# Reading the interface between a minibinder and a DUF7079 domain-containing protein

The starting design is a 67-residue minibinder that lays its second helix against the target, a DUF7079 domain-containing protein from Pseudomonadota. Every structure and binding outcome described here is computed rather than measured.

Target sequence: MRSVDTNRLKIWQALSSLFLDTEIDPLTYDAIARAIRESGYSQEEVQRILWNEVFPVLQANLKCVAGEWAGWSDAWLVENLRVVDEPQSRHPRGLVAREIGKCWQNIIRALGKTDTVAGQ

Starting binder: DEQLELFVRLAQNPNLSGVMEAVLIEQAVEHFRRFPESRDFFFREVRRRVADPERAEEFILIIRRAE

This is the structural model for those sequences.
Amino acid sequence: MRSVDTNRLKIWQALSSLFLDTEIDPLTYDAIARAIRESGYSQEEVQRILWNEVFPVLQANLKCVAGEWAGWSDAWLVENLRVVDEPQSRHPRGLVAREIGKCWQNIIRALGKTDTVAGQ
Amino acid sequence: DEQLELFVRLAQNPNLSGVMEAVLIEQAVEHFRRFPESRDFFFREVRRRVADPERAEEFILIIRRAE
């Protein structure tokens, strides 16, 4: 079985929720932002993970003719995603990429909320 | 066919995510590029089977724009 860093797998799992068939609520965006903060990855690193590692695989998986989709297991993500430690490649285009970009902006907004120091 | 059935079922989901909606649109556009003669039949079936006519026309417009 392939192994991957636990924090990266948590980021993969959190980002995979953007590809679900049901509208994502604000509490879910807050949970994703929390996962990002706990991961030790910078916002820029997570953005690269989204576009280099998660988006290409998951958007292709969704385009298979299948029933309703409720998510991916950790084992599935480990087996099907790959670490790509390179600068972000070409800017993705198309309607799916545009929608994921909107979701990413919601995550950024949620991260801005959690930039406030606890106890302030 | 399977693609039409899935499209109609998901198109009527009021909580459908924007991401999945985009997937359905891109799948339809890709299908019409390979089989352009299926386009009119697909649009007729969407109009017939999607209960809300405004929703049906919205999807058809989006597909036409994406083509």

Along that helix, the binder's Val19, Met20, Ala22, Val23 and Ile25 cover a largely hydrophobic target surface that includes Phe19, Leu62, Leu95, Val96 and Ile100. Further along, the binder's Glu26, Gln27 and Glu30 gather around the target's Lys63. In the preceding loop, Asn15 and Ser17 hydrogen-bond to the target's backbone between Leu20 and Glu23, while Arg9 in the first helix forms a salt bridge with the target's Glu68.

All mutations are in the binder. Each design is made from, and compared with, the reference, meaning the best design so far.

1. Would phenylalanine in place of Met20, with aspartate in place of Glu30, tighten or loosen the predicted grip on the target? Neither, likely. Phe20 keeps methionine's contacts with the target's Asp21 and Leu62 and also reaches Trp69, while the shorter Asp30 loses the salt bridge to Lys63. A gain and a loss may cancel, or both may be minor. The starting design remains the reference.

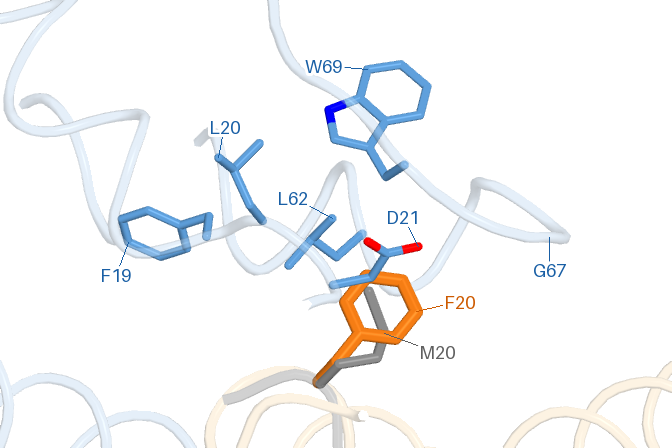
Phenylalanine (orange) in place of Met20 (gray), with target residues in blue, including Asp21, Leu62 and Trp69. The close-ups each come from a single predicted structure, whose polar contacts are dashed; the discussion ignores those that don't recur across predictions.

2. Does glutamine in place of Glu2, with aspartate in place of Ile25, weaken or strengthen modelled binding? It weakens it greatly, leaving no reliable bound arrangement. In the reference, Glu2 has no stable partner, whereas Ile25 rests on the target's Leu95. A charge against that leucine is the likelier culprit, although the mutations are not tested separately.

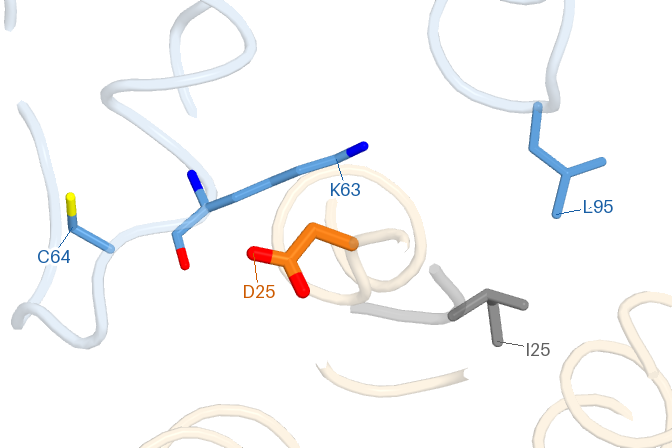
Aspartate in place of Ile25, overlaid on the reference pose near the target's Lys63, Cys64 and Leu95.

3. Does tyrosine in place of Asn15 do anything to predicted binding? Not really, and the reference stands. This loop residue bonds to the target's Glu23 backbone to backbone, which tyrosine does just as asparagine did. The ring finds no additional partner.

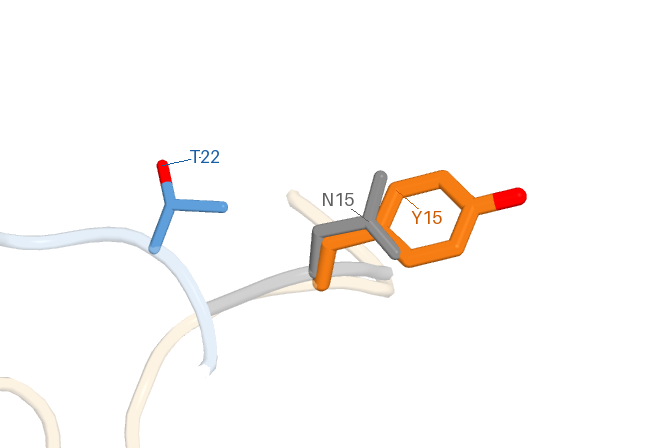
Tyrosine in place of Asn15, near the target's Thr22.

4. Should the design with methionine in place of Ser17 be considered a gain-of-binding variant? No, it is predicted to lose binding. Ser17 hydrogen-bonds to the backbone of the target's Leu20 and Asp21 and lies against Thr22; Met17 touches Glu99 instead, and the binder shifts. Its Ile62 and Ala66 now meet the target's Leu95, but the contacts from Asn15 to Glu23, Val19 to Phe19 and Met20 to Leu62 disappear. The small, polar serine appears to hold the loop in register.

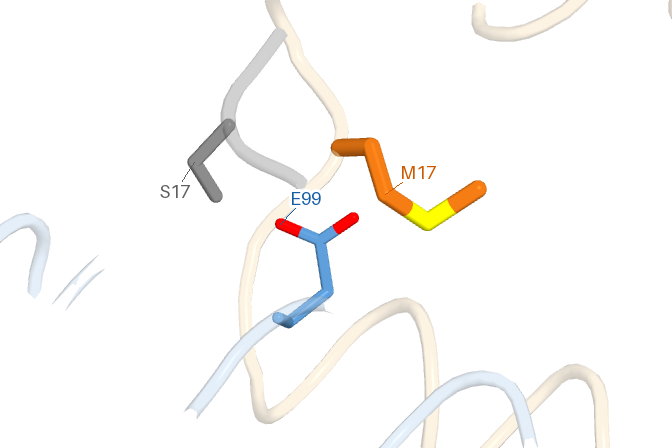
Methionine in place of Ser17 beside the target's Glu99, with the earlier binder overlaid on the new pose.

5. Could arginine in place of Leu10 weaken the interaction with the target? Unlikely; it is predicted to strengthen it. Leu10, in the first helix, only grazes the target's Glu68, whereas Arg10 hydrogen-bonds to the backbone of Val65 and Gly67. Exposed loop carbonyls suit a long hydrogen-bond donor, which probably outweighs the loss of Glu26's packing against the target's Lys63. This design becomes the reference.

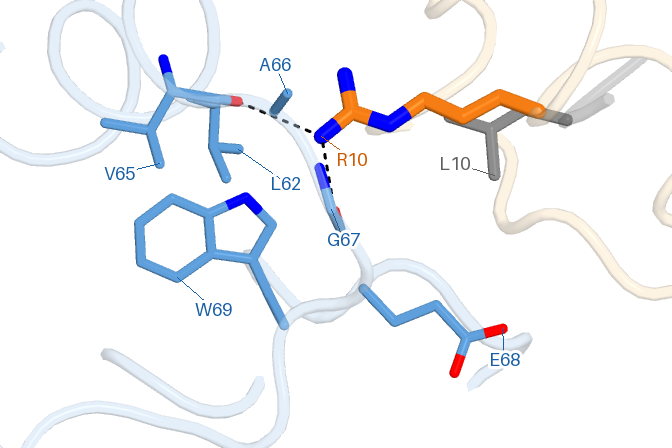
Arginine in place of Leu10, with the target's Val65, Gly67 and Glu68.

6. Would lysine in place of Arg10 tighten or loosen the modelled grip? Probably neither. Lys10 exchanges the backbone hydrogen bonds for a salt bridge with the target's Asp21, and Glu26 again leans on the target's Lys63. Either long, positive side chain seems able to find a partner here. The reference keeps arginine.

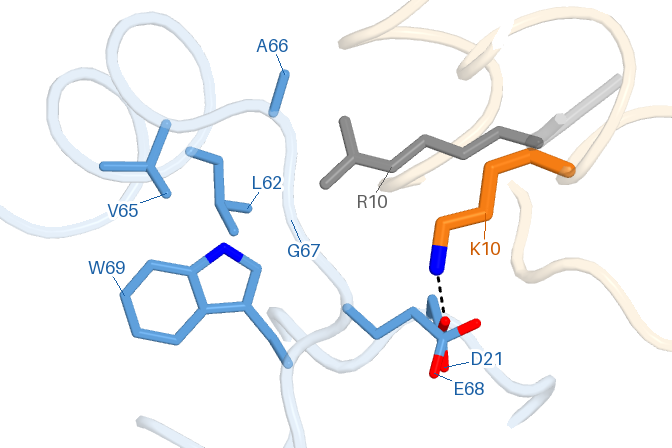
Lysine in place of Arg10, with the target's Asp21, Val65 and Gly67.

7. Does valine in place of both Ile25 and Ala28 weaken or strengthen predicted binding? It weakens it. Val25 still touches the target's Leu95, and position 28 has no lasting target contact before or after. Glu26 gains packing against the target's Lys63, while Glu30 loses its salt bridge there. Valine may cover Leu95 less well, and it is a poorer helix former than alanine, but the contacts do not settle which mutation is responsible.

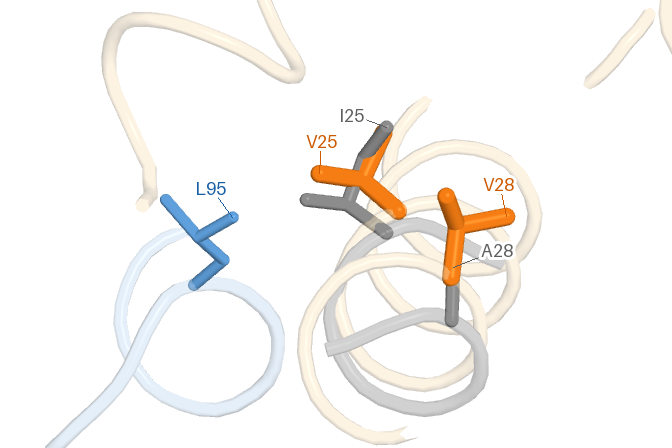
Valine in place of Ile25 and Ala28, with the target's Leu95.

8. Does methionine in place of Leu6, with asparagine in place of Val19, do anything to binding? Yes, the prediction is much weaker, and the binder finds no dependable placement. In the reference, Leu6 touches the target's Ala66, and Val19 nestles among Phe19, Glu99 and Ile100. Burying a polar amide in that mostly nonpolar pocket is plausibly the larger cost, though Met6 may contribute.

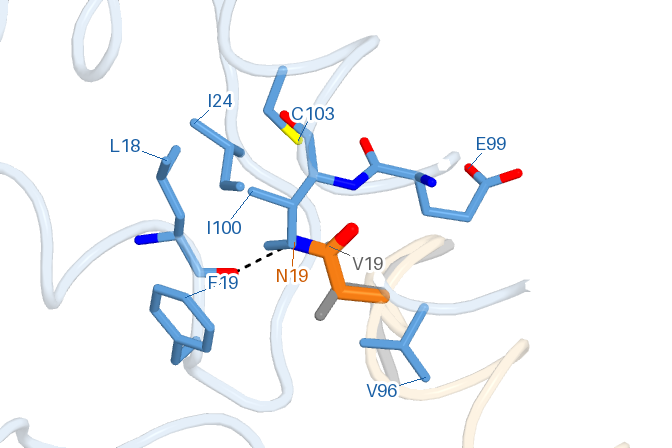
Asparagine in place of Val19, with the target's Phe19, Glu99 and Ile100.

9. Should the design with glutamine in place of Leu6 and methionine in place of Phe7 count as a gain-of-binding variant? Yes, it is predicted to gain binding. Where Leu6 lay against the target's Ala66, Gln6 hydrogen-bonds to the backbone of Cys64, and the binder's Gln3 now settles against Val65. Position 7 makes no consistent target contact as either residue. The new bond is an appealing explanation, but Met7 could help indirectly. Both mutations join Arg10 in the new reference.

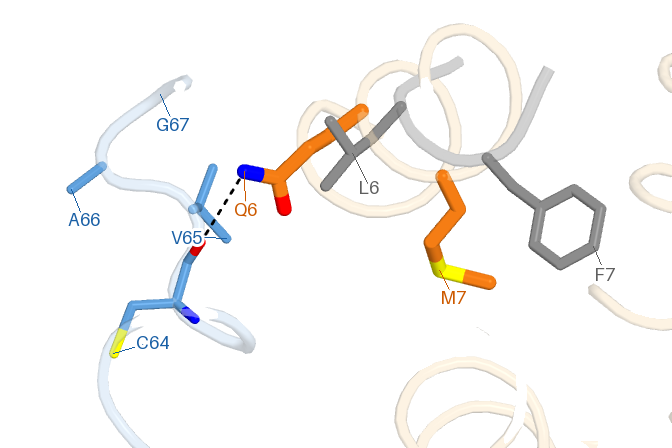
Glutamine in place of Leu6 and methionine in place of Phe7, beside the target's Cys64, Val65, Ala66 and Gly67.

10. Could tyrosine in place of His31 weaken the interaction? Unlikely; predicted binding stays similar. Although position 31 belongs to the second helix, neither ring engages the target, so there is little to gain or lose. The reference keeps histidine.

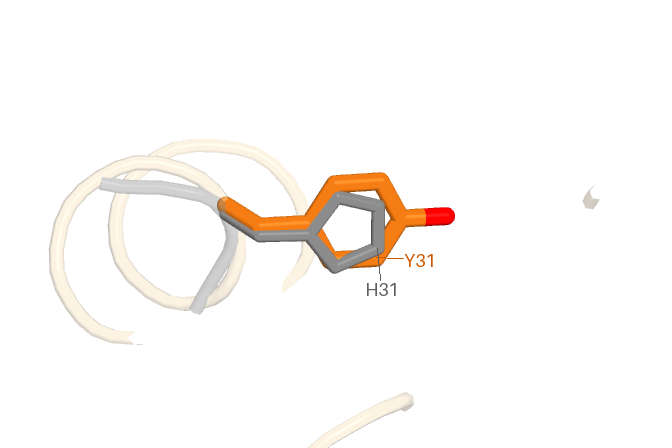
Tyrosine in place of His31, with no target residue near enough to draw.

11. Would isoleucine in place of Val19 tighten or loosen the grip? Loosen it, according to the prediction. Ile19 retains valine's contacts with the target's Glu99 and Ile100 but loses Phe19. The side chain is still hydrophobic and only one carbon larger, which suggests that this pocket is particular about shape.

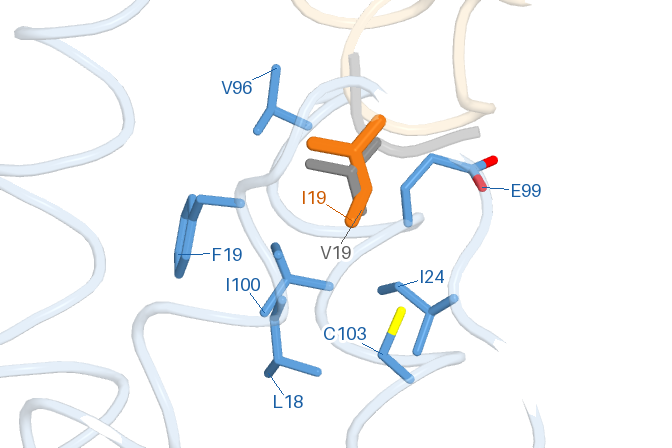
Isoleucine in place of Val19, with the target's Phe19, Glu99 and Ile100.

12. Does methionine in place of Ala22 weaken or strengthen binding? Neither; the prediction holds steady. Met22 preserves alanine's contacts with the target's Leu95 and Val96 and extends to Glu99. The flexible, nonpolar chain seems to be accommodated without adding anything useful, and the reference keeps alanine.

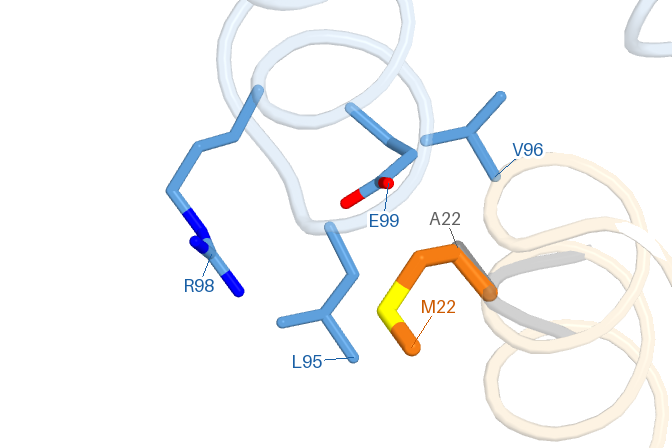
Methionine in place of Ala22, with the target's Leu95, Val96 and Glu99.

13. Does glutamine in place of Ala22 do anything to predicted binding? Yes, it weakens it sharply. Gln22 touches the target's Leu95, Val96 and Glu99, just as methionine does, and Ser17 even adds a hydrogen bond to the backbone of the target's Asp21. The contacts alone therefore do not explain the loss. One inference is that the amide sheds water beside Leu95 and Val96 without finding a bonding partner.

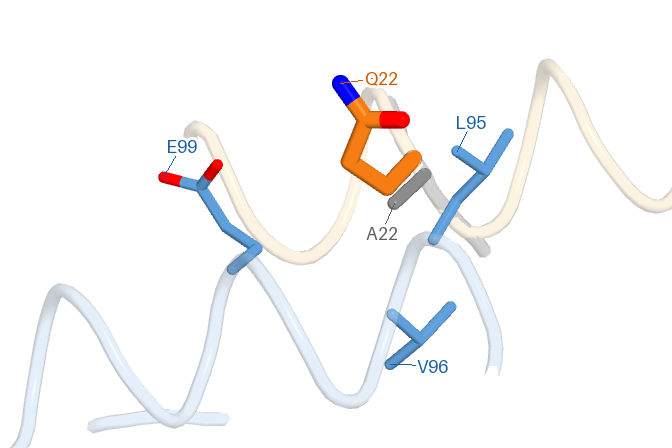
Glutamine in place of Ala22, with the target's Leu95, Val96 and Glu99.

14. Is the design with methionine in place of Gln3 and leucine in place of Ala22 a gain-of-binding variant? No, it is expected to bind far more weakly. Met3 gives up glutamine's hydrogen bond to the backbone of the target's Lys63 and its contact with Val65. Leu22 keeps Leu95 but trades Val96 for Glu99. Elsewhere, Gln6 meets the target's Val65 and Val23 meets Lys63, but Arg9 loses its salt bridge and Ser17 its bonds to Leu20 and Asp21. Branched leucine may fit less easily than methionine at position 22, though the change at Gln3 could matter as much.

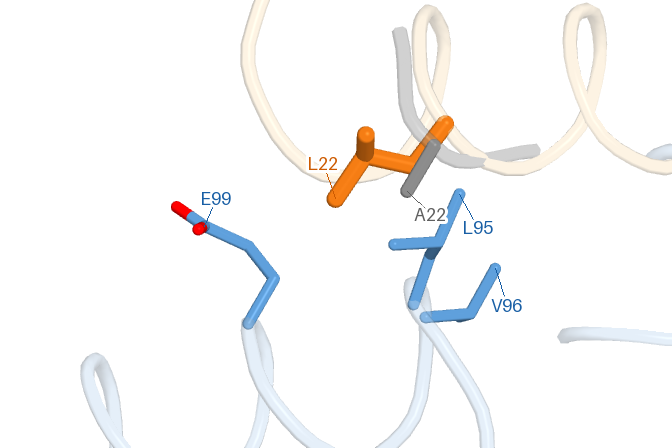
Leucine in place of Ala22, with the target's Leu95, Val96 and Glu99.

15. Could glutamate in place of Val19 weaken the interaction? Yes, severely in the prediction, which yields no trustworthy complex. Valine's site against the target's Phe19 and Ile100 is also bordered by Glu99. Glutamate would bring extra length and a buried charge next to another acid, a likely reason for the loss.

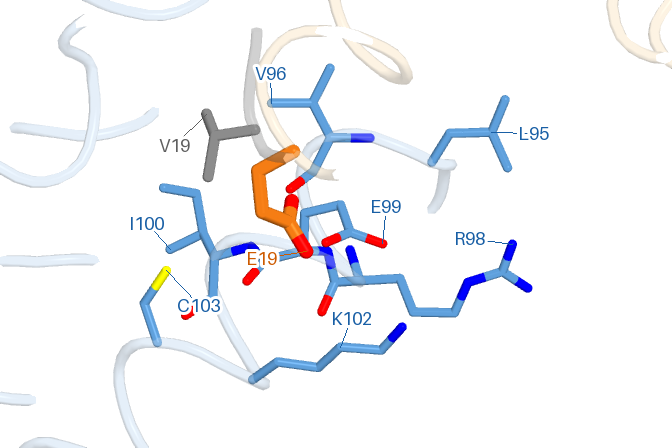
Glutamate in place of Val19, overlaid on the reference pose near the target's Val96, Glu99 and Ile100.

16. Would glutamine in place of Glu26, with asparagine in place of Gln27, tighten or loosen the predicted grip? Loosen it, by a wide margin. Glu26 pairs with the target's Lys63 and both packs against Leu95 and Val96 and hydrogen-bonds to their backbone. Neutral Gln26 keeps only the Leu95 packing and the Val96 bond. The shorter Asn27 scarcely reaches Lys63, on which Gln27 rested, and Gln3 loses its hold on the target's Lys63 and Val65. Charge and reach probably both count, but their shares cannot be separated.

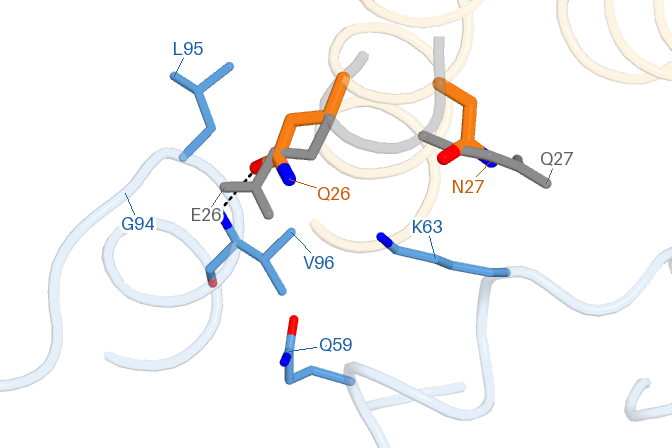
Glutamine in place of Glu26 and asparagine in place of Gln27, with the target's Lys63, Leu95 and Val96.

17. Does alanine in place of Val19, with serine in place of Gln27, weaken or strengthen modelled binding? It weakens it greatly. Ala19 keeps the target's Ile100 but loses Phe19 and Glu99, and Ser27 only brushes Lys63. Gln3 and Gln6 lose their bonds to the target's backbone, and Gln3 leaves Val65. New contacts from Gln6 to Ala66, Arg10 to Val65 and Val23 to Lys63 do not compensate. Both smaller side chains may leave gaps.

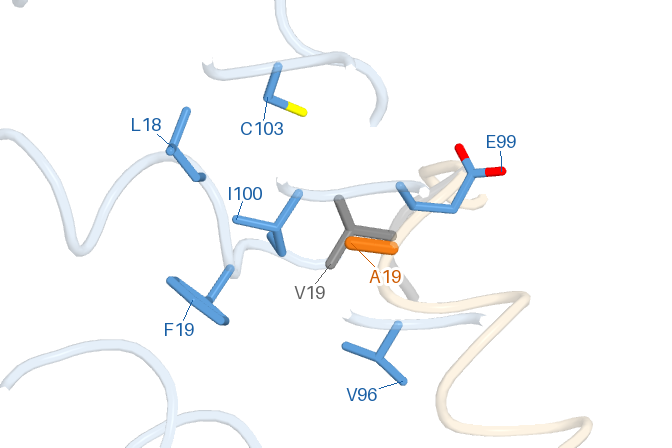
Alanine in place of Val19, with the target's Phe19, Glu99 and Ile100.

18. Does glutamate in place of Met20, with alanine in place of Glu30, do anything to binding? Yes, predicted binding falls steeply, with no credible docked structure. Glutamate puts a negative charge where methionine lay against the target's Asp21 and Leu62, and Ala30 cannot form a salt bridge with Lys63. Design 1 loses that bridge without net harm while keeping position 20 hydrophobic, so Glu20 is the stronger suspect.

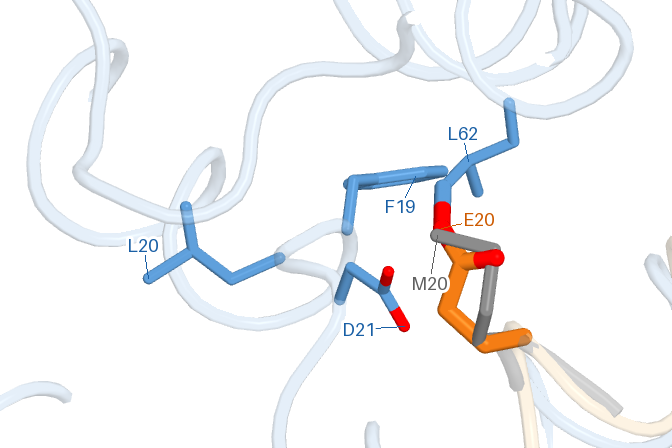
Glutamate in place of Met20, with the target's Phe19, Leu20, Asp21 and Leu62.

The best design overall is design 9, with glutamine in place of Leu6, methionine in place of Phe7 and arginine in place of Leu10. It is predicted to bind far better than the starting design, and its interface is modelled with confidence. In this complex Arg10 bonds to the backbone of the target's Leu62, so its exact partner varies between models.

Final binder: DEQLEQMVRRAQNPNLSGVMEAVLIEQAVEHFRRFPESRDFFFREVRRRVADPERAEEFILIIRRAE

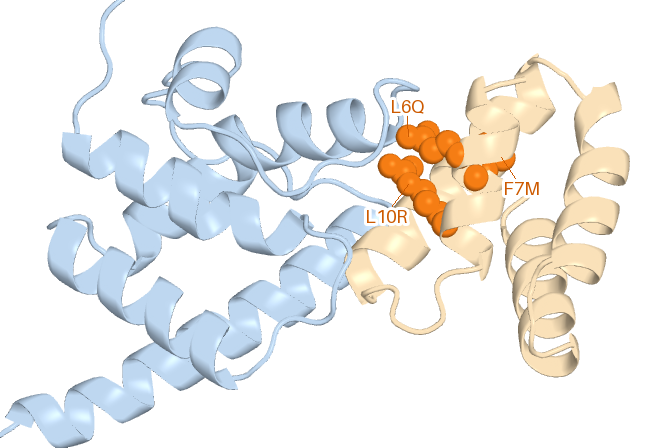
The whole final complex, with the target pale blue, the binder pale orange and the side chains that differ from the start as orange spheres.

The predictions favor a closely fitted hydrophobic center on the binder's second helix: valine at 19 against the target's Phe19 and Ile100, methionine or perhaps phenylalanine at 20 against Leu62, and alanine or methionine at 22, valine at 23 and isoleucine at 25 around Leu95 and Val96. Polar anchors surround it. The binder's Ser17 holds the target's loop at Leu20 and Asp21, while Glu26 and Gln27 engage Lys63, with Glu30 apparently less essential. On the first helix, the favored arrangement has glutamines at 3 and 6 bonding to the target's backbone, Arg9 facing Glu68, and arginine or lysine at 10.

The predictions disfavor a charge or a change of shape at binder position 19, glutamine at 22 and methionine at 17. Paired mutations also argue, less directly, against acids at 20 or 25, leucine at 22, replacing Gln3, neutralizing Glu26 and shortening Gln27. Tyrosine at 15 or 31 is tolerated but offers no predicted benefit.